Mutating a nanobody against a bacterial DUF1993 domain-containing protein

The target is a bacterial DUF1993 domain-containing protein: MKNQKIIELQNIFSSRLDTLSHLLDVAEGHFADHLEALLDLRIAPDMLPFSTQIAFVCNQPRNFALWCLGEASNNLDPNVTSLVEARSHISSTKKLLTTINVTDSKLLELKRIDLEEGLYLEISGLCYVNDFLMPNFYFHITTAYNILRMAGAPIGKRDFMIHLVPFVKHQSNT

The starting nanobody, numbered sequentially rather than by an antibody scheme, is: QVQLVESGGGLVQAEGSLRLSCLVSGDIPIIMGMGWYRQAPGKQREFVARIFSTGRLKYADSVRGRFTISKDNSKKTLYLQMGSLQPEDTAVYYCRLESSRVYWGQGTQVTVSS

Structure prediction before any mutation:
């Protein structure tokens, strides 16, 4: 299959963005009276707030899609001021993922990642996804989850793994 | 059980100063933010000042430059330094704690005479 790996990545990114959307639904219900305080909450003083974690979750599949379209990386504004804006970022990112139309050969291309002070990385597209985008993606989703859990939101591992719920079966009597 | 106890209210002349305190006690799992609100007779409760978990401050326009919110983590106390007080600042002042749930204090009366 010439594009099976690309399709699998699209599905993974989209599915986990749905997980983030579910977490936001729970957060909105639980923190309705103080959402502004939630948006500013951090695990540690030198870590990014909940609002920025959402933007950085979206940046990974967004930049994957832009790279597939032959466009430069373009991060979202880290200053997310409402859950409406957060949901808009999730929705627009999922929509952008649907526009990808490349073959798996894209993963063999080199990706240049510019760093500070004239430094850069040059790695395969497969390494770009596996070693850069995907680790960052899960880091930021998990951090958002942990901020919510620390703040007392009624979530657990099932909420994080919600993409598996449709496959759950009852054991048949034998 | 979380409790918020305000103090420092009273009667003061116009252009005077007061410092309100809010003592936080009980088992508080997380502090997401703290603030001051006020309610004048016949009016709805309104925002005055907030300090976020990061230390970021926010003020209502009507008090900016005259009021200063601060906290002392070692004393578990939130403060509101009120300067250049005017009769329009007369209200019951409430402490608000933003944790998993929102908690309110009982309020302390501030009366500014002309």
């Amino acid at each position: 299959m010439k594009n099976q790996k690309i399709i699998e990545l699209q599905n993974i990114f989209s599915s986990r963005l749905d997980t983030l959307s579910h977490l936001l639904d729970v957060a909105e219900g639980h923190f309705a009276d103080h959402l502004e305080a939630l948006l500013d909450l951090r695990i540690a003083p030198d870590m990014l707030p909940f609002s920025t974690q959402i933007a950085f979750v979206c940046n990974q599949p967004r930049n994957f899609a832009l790279w597939c379209l032959g466009e430069a990386s373009n991060n979202l504004d880290p200053n997310v001021t409402s859950l409406v804006e957060a949901r808009s970022h999730i929705s627009s990112t999922k929509k952008l993922l649907t526009t990808i139309n490349v073959t798996d050969s894209k993963l063999l291309e080199l990706k240049r990642i510019d760093l500070e002070e004239g430094l850069y990385l040059e790695i395969s597209g497969l390494c770009y996804v596996n070693d850069f985008l995907m680790p960052n993606f899960y880091f930021h989703i998990t951090t958002a989850y942990n901020i919510l859990r620390m703040a007392g939101a009624p979530i657990g591992k099932r909420d994080f793994m919600i993409h598996l719920v449709p496959f759950v079966k009852h054991q048949s009597n034998t | 059980q979380v409790q918020l106890v305000e103090s420092g209210g009273g009667l003061v002349q116009a252009e005077g100063s007061l410092r309100l305190s809010c003592l936080v006690s009980g088992d508080i799992p997380i502090i997401m933010g703290m603030g001051w609100y006020r309610q004048a007779p016949g009016k709805q409760r309104e925002f005055v000042a907030r300090i976020f978990s990061t230390g970021r401050l926010k003020y209502a326009d009507s008090v900016r430059g005259r009021f200063t919110i601060s906290k002392d983590n070692s004393k578990k106390t939130l403060y509101l330094q009120m300067g250049s007080l005017q009769p329009e600042d007369t209200a019951v002042y409430y402490c608000r704690l933003e944790s998993s749930r929102v908690y309110w204090g009982q309020g302390t009366q501030v009366t500014v005479s002309s």

All structures here are computer models, and all effects on binding are predicted from them rather than measured.

The first design carries Glu98Leu in CDR3 of the nanobody, and it ranks lower than the start. Glutamate rests against the target's His34 and Ala37, whereas leucine reaches only His34. CDR2 gains a little contact, but the binder's Ser100 loses its hydrogen bond to target His30, so the leucine may unsettle its own loop. The starting sequence remains the working design.

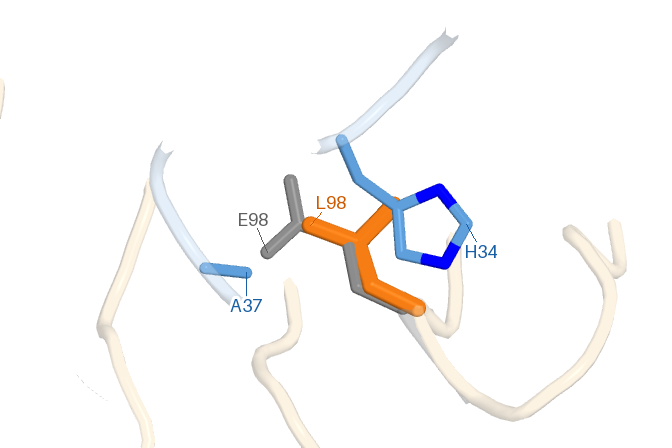
Glu98Leu beside target His34 and Ala37, with the old side chain in gray, the new one in orange and target residues in blue. In every panel, a dashed line is a polar contact in that particular model; only those that persist from model to model count as bonds in the text.

Ser100Arg, also in CDR3, is predicted to be tolerated, ranking about level. Serine hydrogen-bonds to the target's His30 and the backbone of Ala151. Arginine instead bonds to the backbone of Met150 and lies against Ala151 and Gly152, while the binder's Ile30 slips off Ala151. The exchange appears to be an even one, and the serine stays.

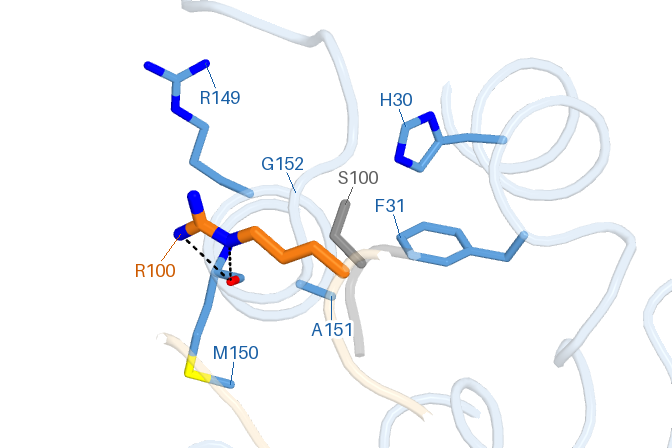
Ser100Arg with target His30, Phe31 and Arg149 through Gly152.

Together, Ile30Val, Arg56Asn and Arg96Asn rank far lower. In the working design, Ile30 in CDR1 touches the target's Leu41, Met150 and Ala151, Arg56 in CDR2 pairs with its Asp40, and Arg96 in CDR3 hydrogen-bonds to the backbone of its Asp33. The variant cannot be placed reliably on the target. Shorter side chains and lost positive charge are plausible causes, but no single mutation can be blamed.

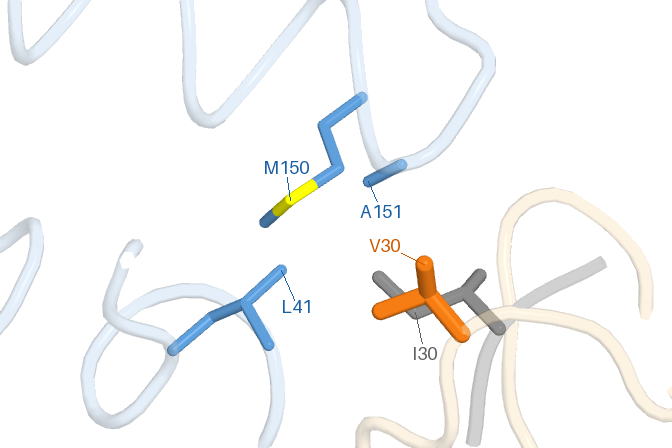
Ile30Val near target Leu41, Met150 and Ala151.

Ser99Gln in CDR3 is predicted to be highly damaging. Serine hydrogen-bonds to target His34 through its backbone, which glutamine could in principle also do, yet the model finds no convincing binding mode. The contacts do not explain this, though the loop may accommodate a long side chain poorly here.

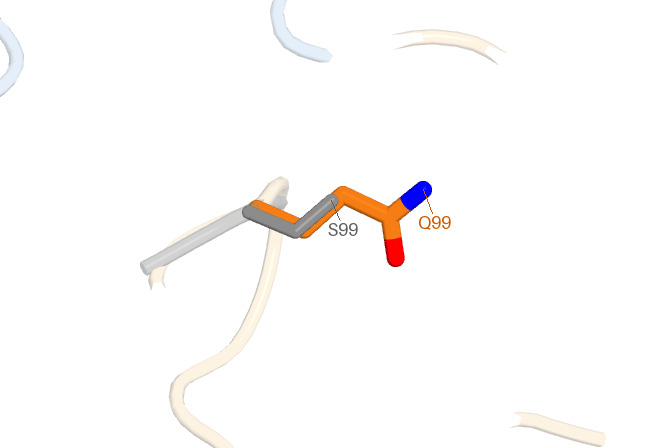
Ser99Gln, with no target residue near enough to draw.

A design combining Phe52Asn, Lys58Pro and Arg96Gly ranks far below the working design, and its position on the target is uncertain. In CDR2 it gives up an aromatic ring lying across the target's Glu36, Ala37 and Asp40, along with the lysine's salt bridge to Glu36. In CDR3 it removes the arginine that bonds to target Asp33. Proline and glycine could also disturb the nanobody's backbone, and these effects cannot be separated.

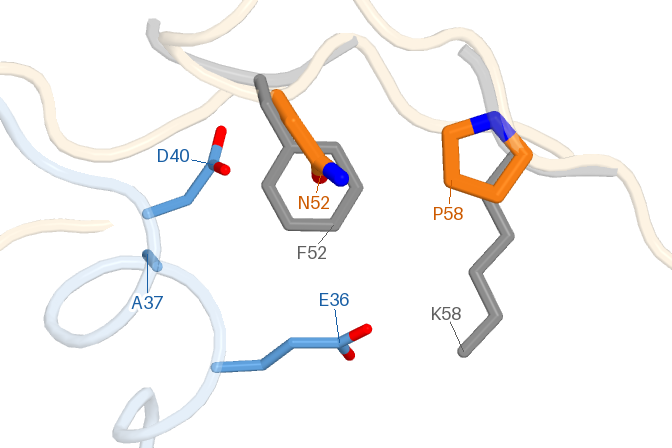
Phe52Asn and Lys58Pro laid onto the earlier design's pose, with target Glu36, Ala37 and Asp40.

Val102Gln is predicted to destabilize the complex severely. This CDR3 valine sits against target His34, and with glutamine no dependable arrangement emerges. A compact nonpolar group probably suits the histidine ring better than a flexible amide that needs hydrogen-bond partners.

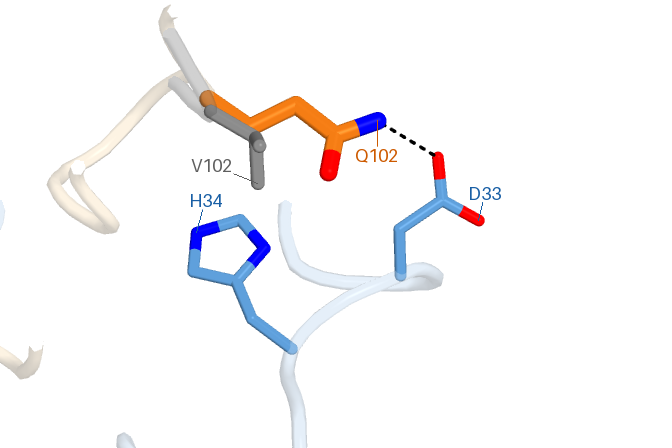
Val102Gln next to target Asp33 and His34.

With Ser100Asn, the ranking is essentially unchanged. The serine's bonds to target His30 and Ala151 give way to a bond from the asparagine's backbone to His30. As with arginine, another polar residue seems able to compensate, but the mutation is not carried forward.

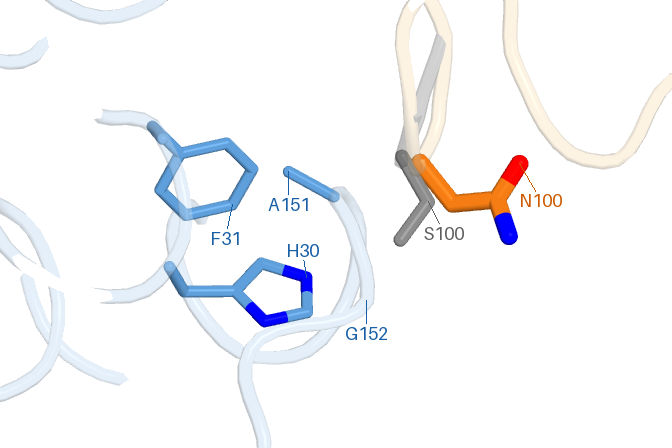
Ser100Asn among target His30, Phe31, Ala151 and Gly152.

The charge reversal Glu98Lys ranks much lower. Glutamate lies against the target's His34 and Ala37 without forming a salt bridge, and the lysine variant has no well-defined fit to inspect. A positive charge might look attractive near target Asp33 and Glu36, but with leucine also ranking lower, glutamate may be supporting CDR3 in a way its target contacts do not show.

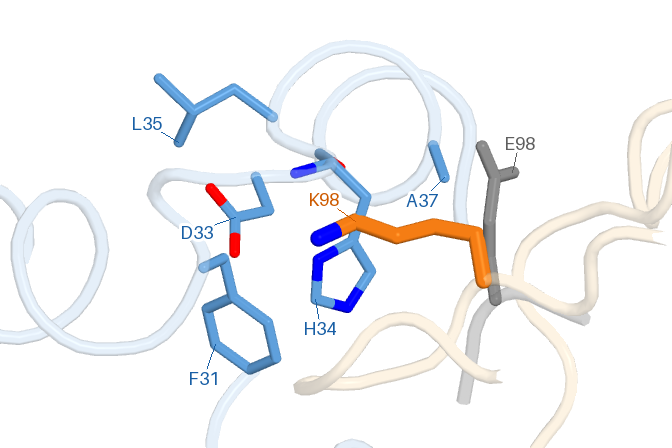
Glu98Lys superimposed on the earlier design's pose, with target Phe31, Asp33, His34, Leu35 and Ala37.

Ser100Pro is predicted to be very damaging, and leaves the binding geometry unresolved. Serine bonds to target His30 and Ala151, whereas proline has neither a hydroxyl nor a backbone NH to donate, and its ring restricts the loop. That may be why a position that accepts arginine and asparagine does not accept proline.

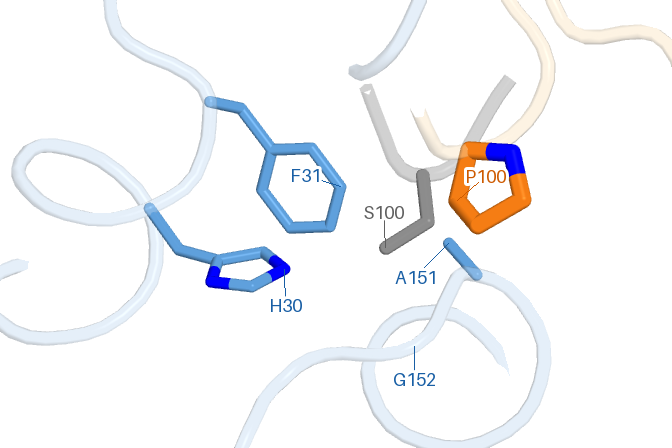
Ser100Pro with target His30, Phe31, Ala151 and Gly152.

Thr54Ser in CDR2 ranks higher and becomes the working design. Both residues hydrogen-bond to target Asp40, but serine, lacking the methyl group, no longer leans on target Arg42. The hydroxyl seems to be the useful part, and the extra bulk may be a poor fit.

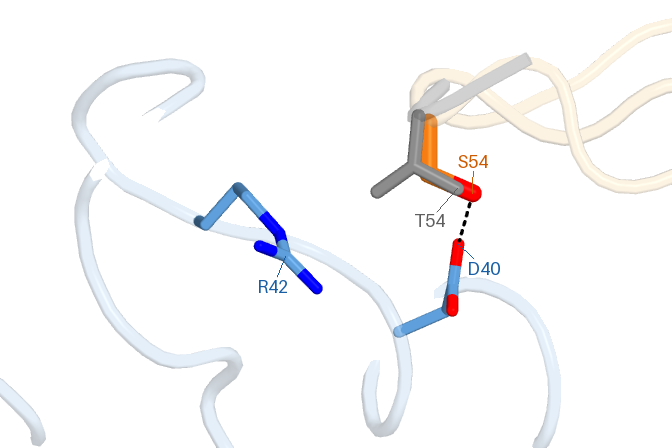
Thr54Ser beside target Asp40 and Arg42.

On that background, Ser54Arg, Arg56Lys and Arg101Ser are predicted to destabilize the complex greatly. Arg54 loses the hydrogen bond to the target's Asp40 and only grazes its Arg42 and Pro45. Arg56 bridges target Glu36 and Asp40 in the working design, but lysine makes no lasting contact despite its equal charge. Position 101 in CDR3 is marginal to the interface either way, so the CDR2 losses are the likelier cause, though neither is isolated.

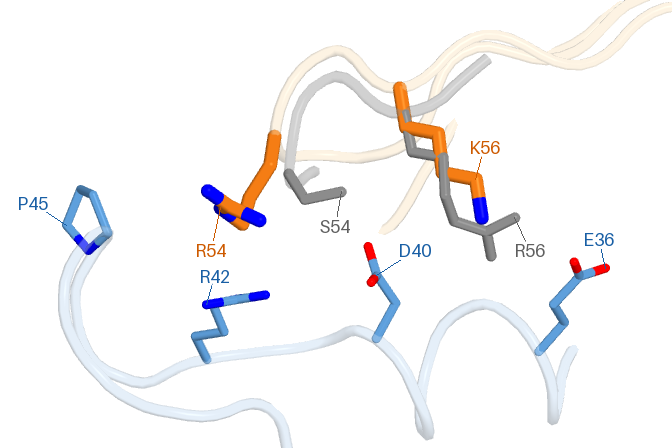
Ser54Arg and Arg56Lys with target Glu36, Asp40, Arg42 and Pro45.

Gly33Ala in CDR1 is predicted to be advantageous and is kept. Glycine has no persistent target contact, and the new methyl just brushes target Ala37. Meanwhile the binder's Ser100 gains a hydrogen bond to the backbone of target Gly152, and its Glu98 comes away from Ala37. With so little direct contact, the benefit may come from a steadier backbone or a small shift in seating.

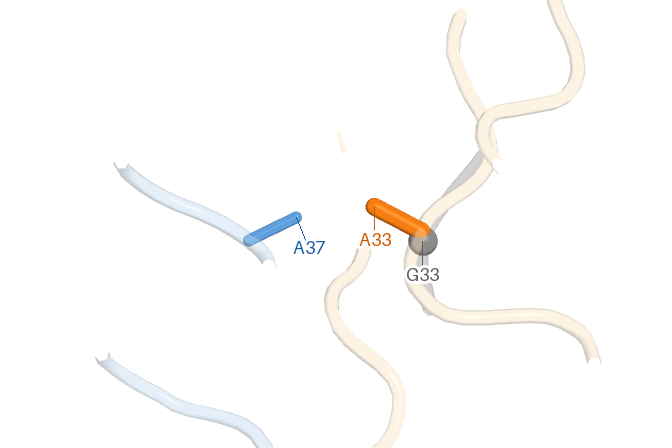
Gly33Ala near target Ala37.

Phe52Ile lowers the ranking. The CDR2 phenylalanine spans Glu36, Ala37 and Asp40 on a target helix, while isoleucine retains only Asp40. Hydrophobic character alone appears insufficient without the ring's breadth.

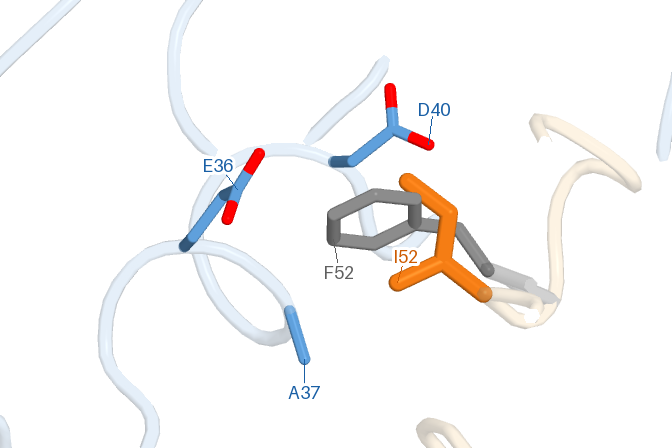
Phe52Ile against target Glu36, Ala37 and Asp40.

Met32Leu, Arg50Lys and Ser99Ala, one in each CDR, are together predicted to stabilize the complex, and all enter the working design. Leu32 keeps methionine's hydrophobic contacts with the target's Phe31, Ala37, Leu38, Leu41 and Ala151, but drops His34. Lys50 only skims target Glu36, where arginine made a salt bridge, and Ala99 preserves the backbone bond to target His34. The binder's Ile30 also withdraws from Leu41 and Ala151. These thinner contacts do not explain the gain, and no one mutation can take the credit.

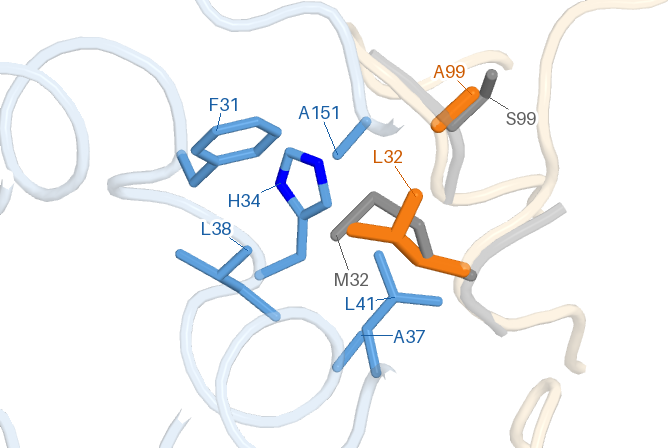
Met32Leu and Ser99Ala with target Phe31, His34, Ala37, Leu38, Leu41 and Ala151.

Adding Leu32Phe, Ser54Thr and Val102Ile gives a design that ranks far lower. Each larger side chain touches more of the target: Phe32 adds His34, Thr54 presses on Asp40 and Arg42, and Ile102 adds Asp33. However, the binder's Ser100 loses its hydrogen bonds to target His30 and Gly152. The combined bulk may push CDR3 out of register, and the return to threonine also undoes an earlier gain.

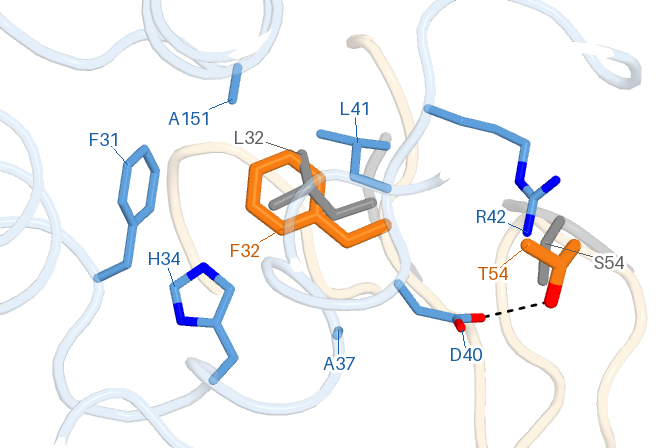
Leu32Phe and Ser54Thr with target Phe31, His34, Ala37, Asp40, Leu41, Arg42 and Ala151.

Phe52Val is predicted to be strongly damaging. Like isoleucine, valine holds on to target Asp40 but loses Glu36 and Ala37, and here the binder's Arg56 also loses its salt bridge to Glu36. The ring may both cover the helix and help position that arginine.

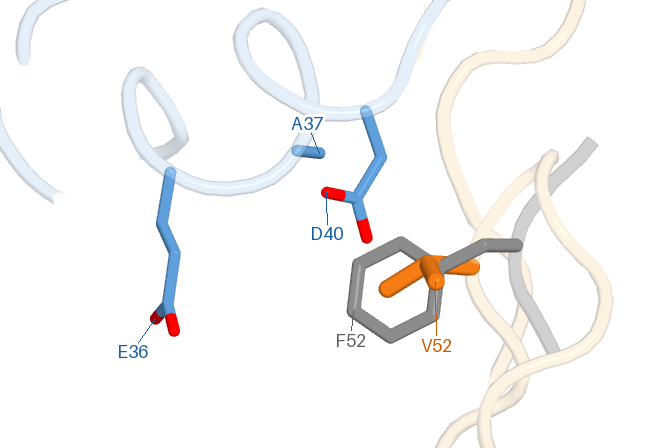
Phe52Val against target Glu36, Ala37 and Asp40.

Ser100Gly ranks lower than the working design. Glycine keeps the backbone hydrogen bonds to the target's His30 and Ala151, but forfeits the side-chain bond to His30 and both the bond and the packing with Gly152. Those losses, perhaps with a looser loop, are the probable cost.

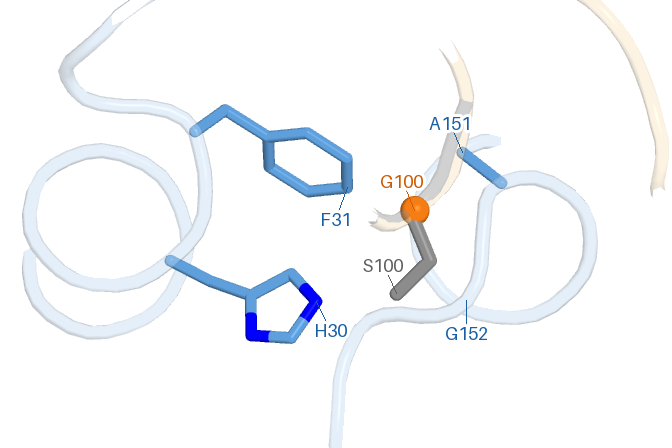
Ser100Gly beside target His30, Phe31, Ala151 and Gly152.

The best design overall carries Met32Leu, Gly33Ala, Arg50Lys, Thr54Ser and Ser99Ala. It ranks far higher than the start, and its interface is modelled with confidence.

Its sequence is: QVQLVESGGGLVQAEGSLRLSCLVSGDIPIILAMGWYRQAPGKQREFVAKIFSSGRLKYADSVRGRFTISKDNSKKTLYLQMGSLQPEDTAVYYCRLEASRVYWGQGTQVTVSS

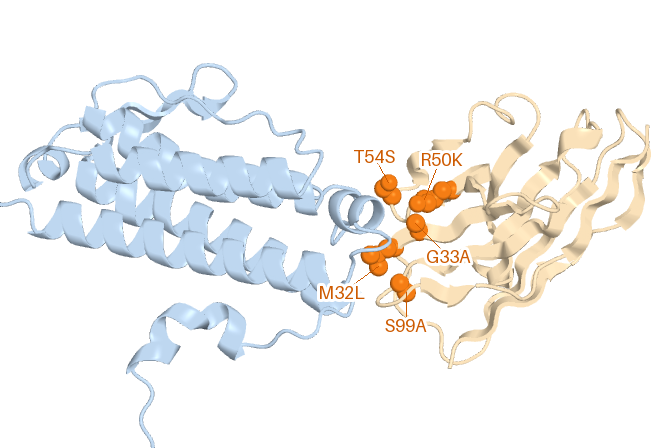
The final complex, with the target in pale blue, the binder in pale orange and the side chains that differ from the start as orange spheres.

Against this target, the predictions favor a medium-sized hydrophobic residue such as leucine at binder position 32, seated among the target's Phe31, Ala37, Leu38, Leu41 and Ala151, with alanine rather than glycine beside it at 33. Facing the target's acidic Glu36 and Asp40, they favor the broad ring of Phe52 and a small hydroxyl residue at 54, with Arg56 and Lys58 supplying salt bridges. Those basic residues, like Arg96 with its bond to target Asp33, change only in combinations, so their individual worth is uncertain.

Around target His34, the preferred CDR3 has glutamate at 98, a small residue at 99 and valine at 102. Ser100 ties the loop to the target's His30, Ala151 and Gly152, with arginine and asparagine tolerated there in the starting background. The predictions argue against branched aliphatic residues at 52, leucine or lysine at 98, glutamine at 99 or 102, and proline or glycine at 100. They also disfavor enlarging several side chains at once when the added contact comes at the expense of the CDR3 hydrogen bonds.